Interviewer: The target is an Lcl C-terminal domain-containing protein from Campylobacterota. What is the site like?

Designer: It is an aromatic-rich surface, mostly strands and loops.

Interviewer: The target sequence is: MNKNQLTTRKSTALILGKSKSLLGVTKKLLEGKSSGLVNAKRDDISIIGDLMWEKESRMMNWYEATEYAKNLRLGGYDDWRLASKEELGDIVTLCGVELAVHDEDGWNDIWDKNQKNKAYQDCYKEKGFTSGFYWSSTDYANTINEALYVVFYYGYQGYDNKQFSYYVRCVRNGQ

The starting 68-residue minibinder is: MKEILEALIKAIEEIKNEYREAFEAALEAISEGGGSDEEVDEVIEDHFRPQVLLRKIYNELKKELKKQ

Modelled complex:
Amino acid sequence: MNKNQLTTRKSTALILGKSKSLLGVTKKLLEGKSSGLVNAKRDDISIIGDLMWEKESRMMNWYEATEYAKNLRLGGYDDWRLASKEELGDIVTLCGVELAVHDEDGWNDIWDKNQKNKAYQDCYKEKGFTSGFYWSSTDYANTINEALYVVFYYGYQGYDNKQFSYYVRCVRNGQ
Amino acid sequence: MKEILEALIKAIEEIKNEYREAFEAALEAISEGGGSDEEVDEVIEDHFRPQVLLRKIYNELKKELKKQ
Repeated sequence: MNKNQLTTRKSTALILGKSKSLLGVTKKLLEGKSSGLVNAKRDDISIIGDLMWEKESRMMNWYEATEYAKNLRLGGYDDWRLASKEELGDIVTLCGVELAVHDEDGWNDIWDKNQKNKAYQDCYKEKGFTSGFYWSSTDYANTINEALYVVFYYGYQGYDNKQFSYYVRCVRNGQ
Repeated sequence: MKEILEALIKAIEEIKNEYREAFEAALEAISEGGGSDEEVDEVIEDHFRPQVLLRKIYNELKKELKKQ
């Protein structure tokens, strides 16, 4: 009993041990962290197509993201919002690949192809996106507790529970 | 069959939650630490496909349980 529990905790510690450098970085950030990114400067804004985007991405759950966007005053603007699934998907297609959409059993050759496409991988990163999961404002039609996301690593649109934390990069209509 | 399906669903749920927690913690630490694109890519590649497959399996088990 204790040996099995210890073995399980050693496996968890191994996973966490591989993240030891990340924990050290997190501690350093907490020691020196300030709230400097909130409504700091206009040069924290990127223009992509017809939209203004926050330059940085932040992780939070969908409900927190909605509230964050409502309160965001970056650049003096008060109309920040989450991007729609179409607006996130437009980054994928702007970067030259087909958006993979999961409605069936999820697998198609498109997301394997997108993952291996170096030009695509460079393109969205050059535009300031990480390879991670980005929340959209779009609710999943089948359940009120789920929303759509785009994960750029695979150029893939999926859905998940709104309580999970994903990247958020707010947008507004440009002039 | 019902008991077996319920046990499998619970096991899948626990595995999904464990992966989900580790994934979220790793991404959050990388994001806050200013980690490199390669570090984010690696975390995504290690965790995304298993989560999609686990959700797919979970949904199929739930459908089968309703038939019981």

What are the comparisons based on?

Designer: Structures and binding changes alike are computed, not measured, with a model rating each variant's interface.

Interviewer: The first step is E24K, in the binder's first helix. What happens?

Designer: E24 hydrogen-bonds to target S165. The mutation is predicted to be beneficial, so this becomes the working design. Lysine touches S165 without that bond, and the binder shifts, bringing its F48 against target W107. The repositioning may explain the gain.

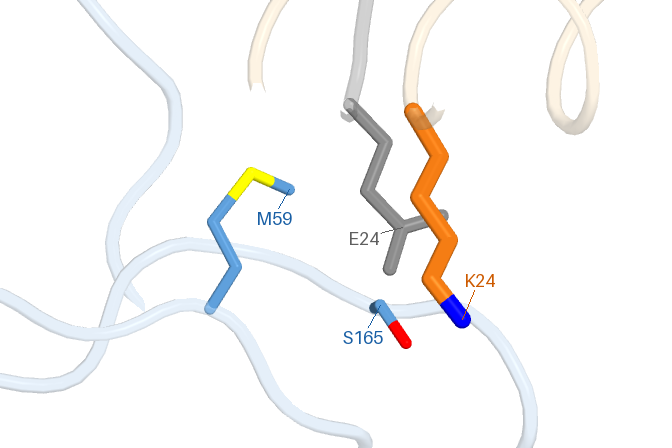
E24K near target M59 and S165, with the old side chain gray, the new one orange and target residues blue. Only one of the repeated predictions is pictured each time, with dashes for its possible hydrogen bonds; the text follows the consensus of the predictions, so the two can differ.

Interviewer: And I44T, in the second helix?

Designer: I44 rests on target G132, F133 and Y153. Threonine is predicted to be beneficial and stays. It leaves Y153, while the shifted binder gains hydrogen bonds to target S131 and Y166 and loses others of its contacts. A smaller side chain may let the helix settle better.

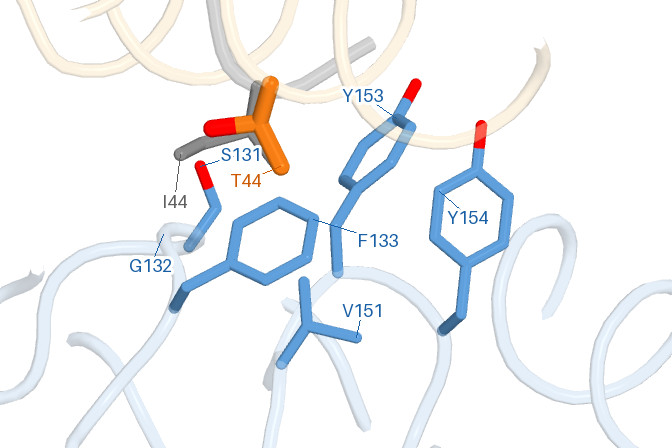
I44T beside target G132, F133 and Y153.

Interviewer: What about L27F, G34L and R55H together?

Designer: L27 touches target M59 and Y167, loop residue G34 has no stable partner, and R55 lies on target Y159, salt-bridging E146 and D160. The set is predicted to be deleterious and is dropped. F27 loses Y167, H55 trades the bridges for a hydrogen bond to Y159, and L34 stays unengaged. Binder F23 also loses its aromatic packing, which may contribute.

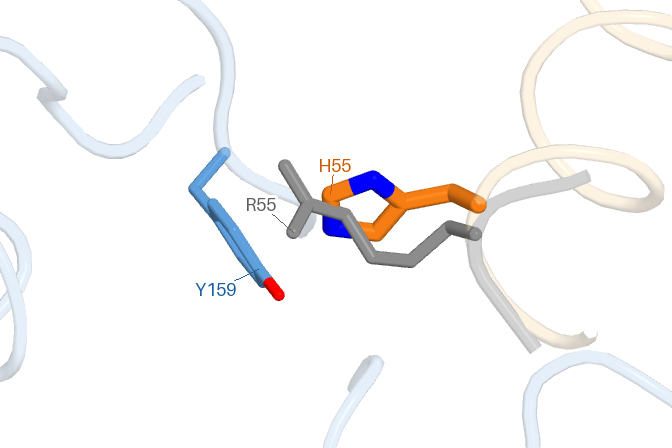
R55H beside target Y159.

Interviewer: How do A11I, F23Y and R55Q fare?

Designer: A11 is off the interface, F23 meets target F133 and Y166, and R55 has its salt bridges. Predicted to be beneficial, all three carry forward. Y23 adds target M59 and a hydrogen bond to the F133 backbone, Q55 keeps only target Y159, and I11 remains uninvolved. Binder Q51 also gains target Y149. The tyrosine hydroxyl plausibly anchors the helix, though its effect is not isolated.

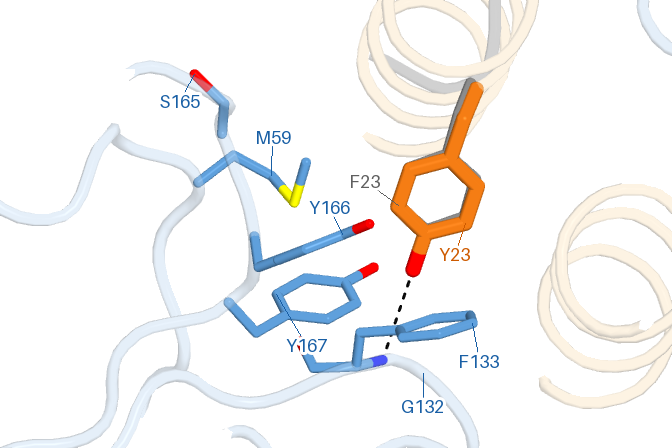
F23Y among target M59, F133 and Y166.

Interviewer: And K16S, S31E and N59K?

Designer: K16 grazes target D160, S31 has no lasting contact, and N59 hydrogen-bonds to target Y159. This step is predicted to be beneficial and joins the working design. K59 lies against Y159 and salt-bridges target E146, while S16 and E31 find no regular partner. Charge pairing could help, but the credit belongs to the group.

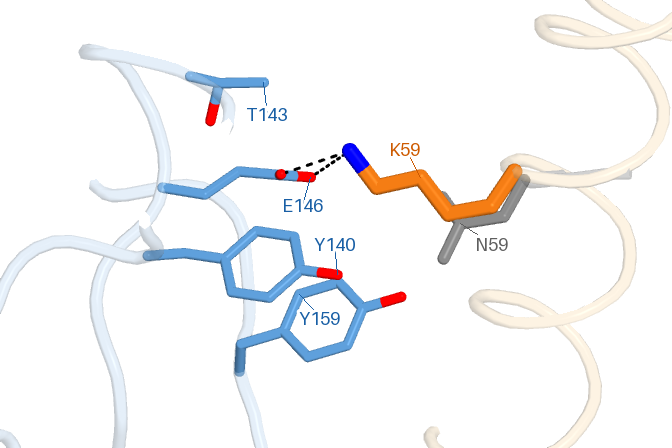
N59K near target E146 and Y159.

Interviewer: What do R20A, H47R and V52I do?

Designer: R20 touches target F164 and salt-bridges D160. H47 lies on target F133 and hydrogen-bonds to Y166, and V52 meets target Y156. The combination is predicted to be beneficial and is kept. R47 preserves the histidine's contacts and takes over the D160 bridge, A20 retains F164, and I52 adds target W107. Arginine's reach may make 47 a good place to combine packing with charge pairing.

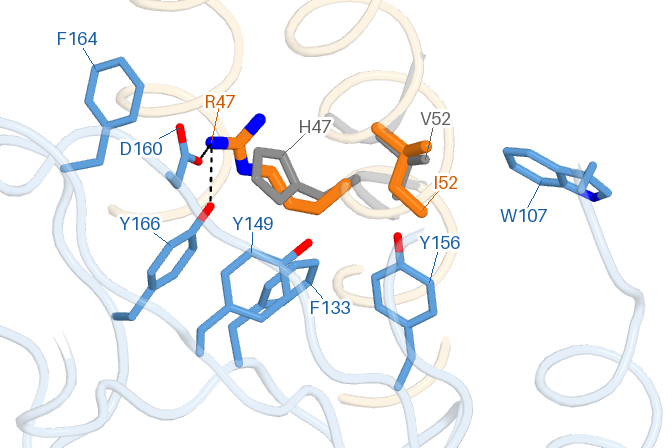
H47R and V52I with target W107, F133, Y156, D160 and Y166.

Interviewer: What about A20R, Y23W and R47D?

Designer: A20 touches target F164, Y23 bonds to the target backbone at F133, and R47 links target D160 and Y166. These mutations are predicted to be strongly deleterious and are discarded. R20 picks up D160 and Y166, but W23 lacks the backbone bond and D47 only brushes F133. Losing the hydroxyl and placing an acid near D160 may both hurt.

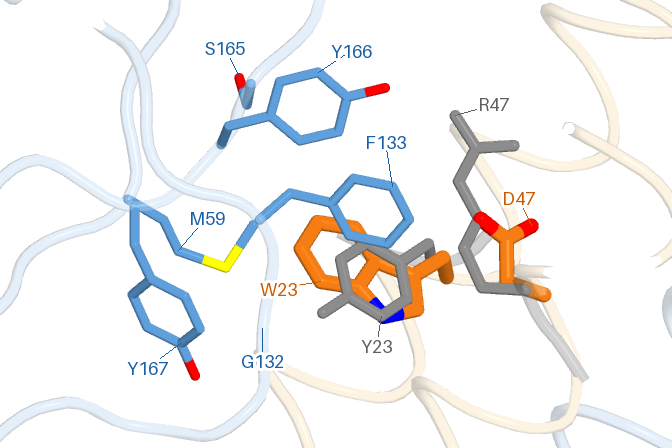
Y23W and R47D with target M59, F133, Y166 and Y167.

Interviewer: And S16E, Y23I and R47Q?

Designer: S16 skims target F164, while Y23 and R47 both engage target F133 and Y166. The step is predicted to be deleterious, so the working design stands. E16 remains marginal, I23 loses steady contact, and Q47 keeps only F133. The replacements at 23 and 47 probably lack the reach and chemistry for the lost polar bonds.

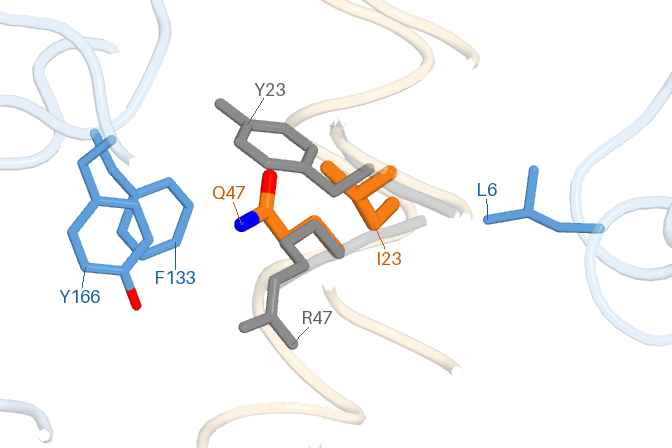
Y23I and R47Q near target F133 and Y166.

Interviewer: What does N17Y do alone?

Designer: N17, in the first helix, sits against target F164. The swap is predicted to be neutral and is not adopted. Tyrosine meets the same residue, so its ring apparently adds little.

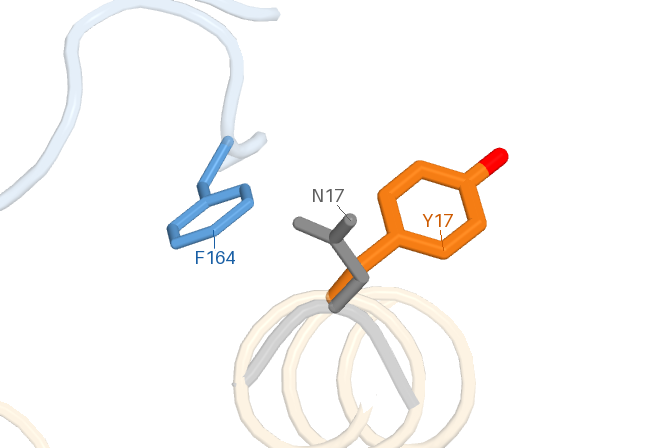
N17Y beside target F164.

Interviewer: And the reversal K59N?

Designer: K59 pairs with target E146 and leans on Y159. Reverting is predicted to be neutral, and lysine stays. Asparagine hydrogen-bonds to Y159 instead. The salt bridge therefore seems replaceable, and may not explain the earlier gain.

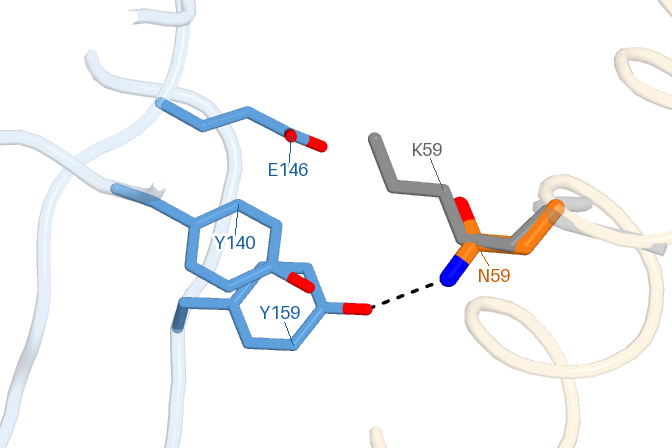
K59N near target E146 and Y159.

Interviewer: How about Q51N?

Designer: From the second helix, Q51 hydrogen-bonds to target Y149, D160 and the Y159 backbone. Shortening it is predicted to be neutral, leaving glutamine in place. N51 retains only the D160 bond; the contacts do not explain why so little changes.

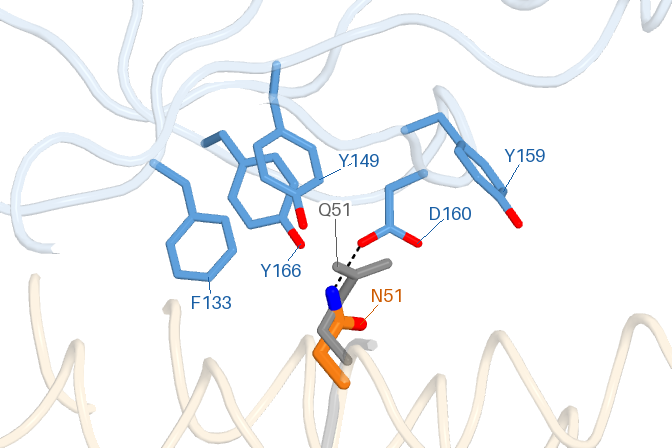
Q51N among target Y149, Y159 and D160.

Interviewer: What happens with F48L, Q51R and Q55L?

Designer: F48 nestles among target W111, F133, V151, Y154 and Y156. Q51 has its hydrogen bonds, and Q55 touches target Y159. The trio is predicted to be strongly deleterious and is set aside. L48 loses Y156, R51 exchanges its network for a salt bridge to target D160, and L55 keeps Y159. An underfilled pocket and a bulkier residue at 51 are both plausible causes.

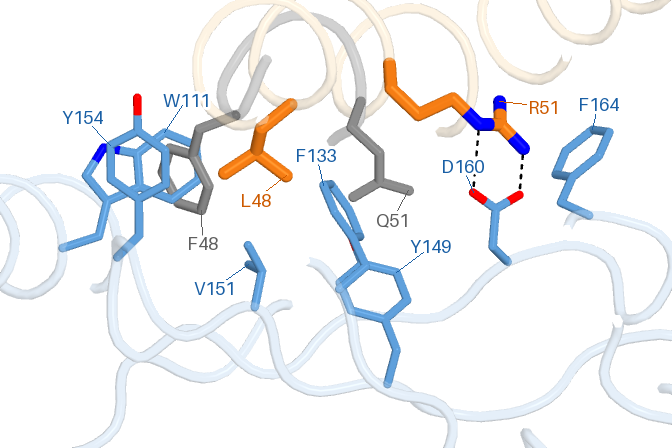
F48L and Q51R with target W111, F133, Y149, Y154 and D160.

Interviewer: And F48N by itself?

Designer: F48 occupies that same hydrophobic pocket. Asparagine is predicted to be deleterious, so phenylalanine remains. N48 hydrogen-bonds to the target backbone at S131, but of the pocket residues it keeps only F133. A polar bond evidently does not repay the lost packing.

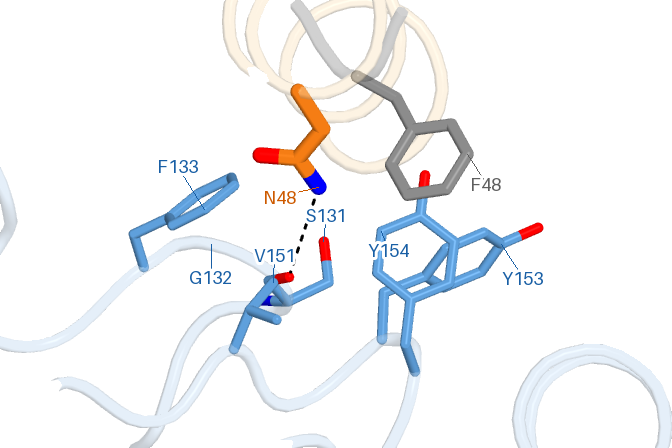
F48N near target S131, F133, V151 and Y154.

Interviewer: What about A20S?

Designer: A20 rests against target F164. Serine is predicted to be neutral and is not carried forward. The pose moves but the contact persists, suggesting that either small residue fits.

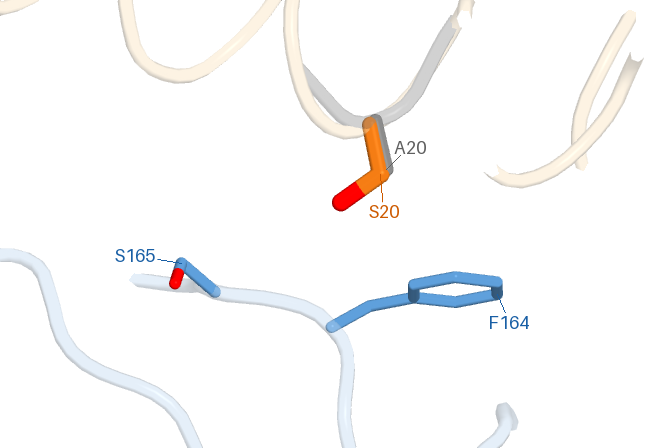
A20S beside target F164 and S165.

Interviewer: And K24Q, R47E and F48W?

Designer: K24 touches target M59 and S165, R47 engages target F133, D160 and Y166, and F48 fills its pocket. Together the mutations are predicted to be strongly deleterious, and none is kept. Q24 adds a hydrogen bond to S165 and W48 retains the pocket contacts, but E47 disengages and binder Y23 loses its bond to the target backbone. Repulsion from D160, or tryptophan's bulk displacing the binder, could be responsible.

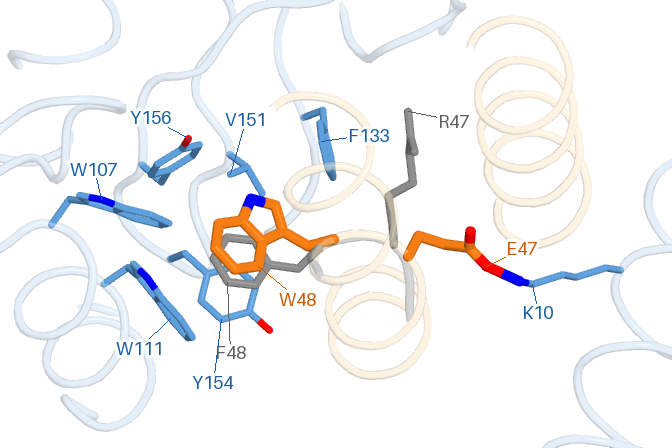
F48W and R47E with target W111, F133, V151, Y154 and Y156.

Interviewer: Which design comes out best overall?

Designer: The working design after the sixth step, whose predicted binding is far better than the start's, with a confidently modelled interface. It carries A11I, K16S, R20A, F23Y, E24K, S31E, I44T, H47R, V52I, R55Q and N59K.

Its sequence is: MKEILEALIKIIEEISNEYAEAYKAALEAIEEGGGSDEEVDEVTEDRFRPQILLQKIYKELKKELKKQ

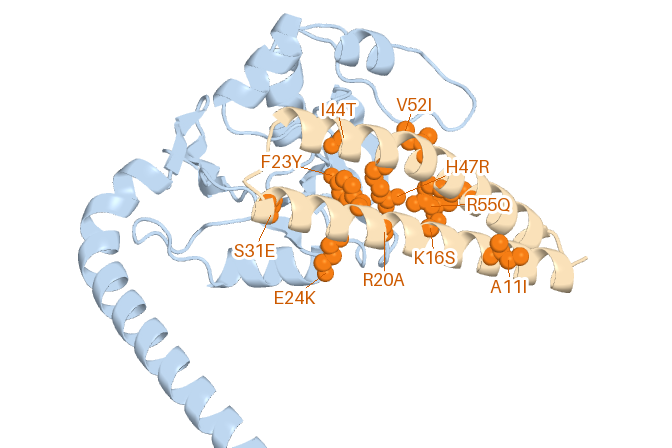
The final complex, with the target pale blue, the binder pale orange and side chains that differ from the start as orange spheres.

Interviewer: So what does this target want from a binder?

Designer: The predictions favor a core gathered around target F133: phenylalanine at binder position 48 to fill the hydrophobic pocket, tyrosine at 23 to pack and reach the backbone, and arginine at 47 to engage target D160 and Y166. The evidence for 23 and 47 comes from grouped mutations, whereas lysine at 24 and threonine at 44 each help alone. Positions 17, 20, 51 and 59 tolerate the single swaps tried.

They disfavor a small polar residue at 48, and combinations that put leucine or tryptophan there, replace Y23, or remove the positive charge at 47, especially with an acid.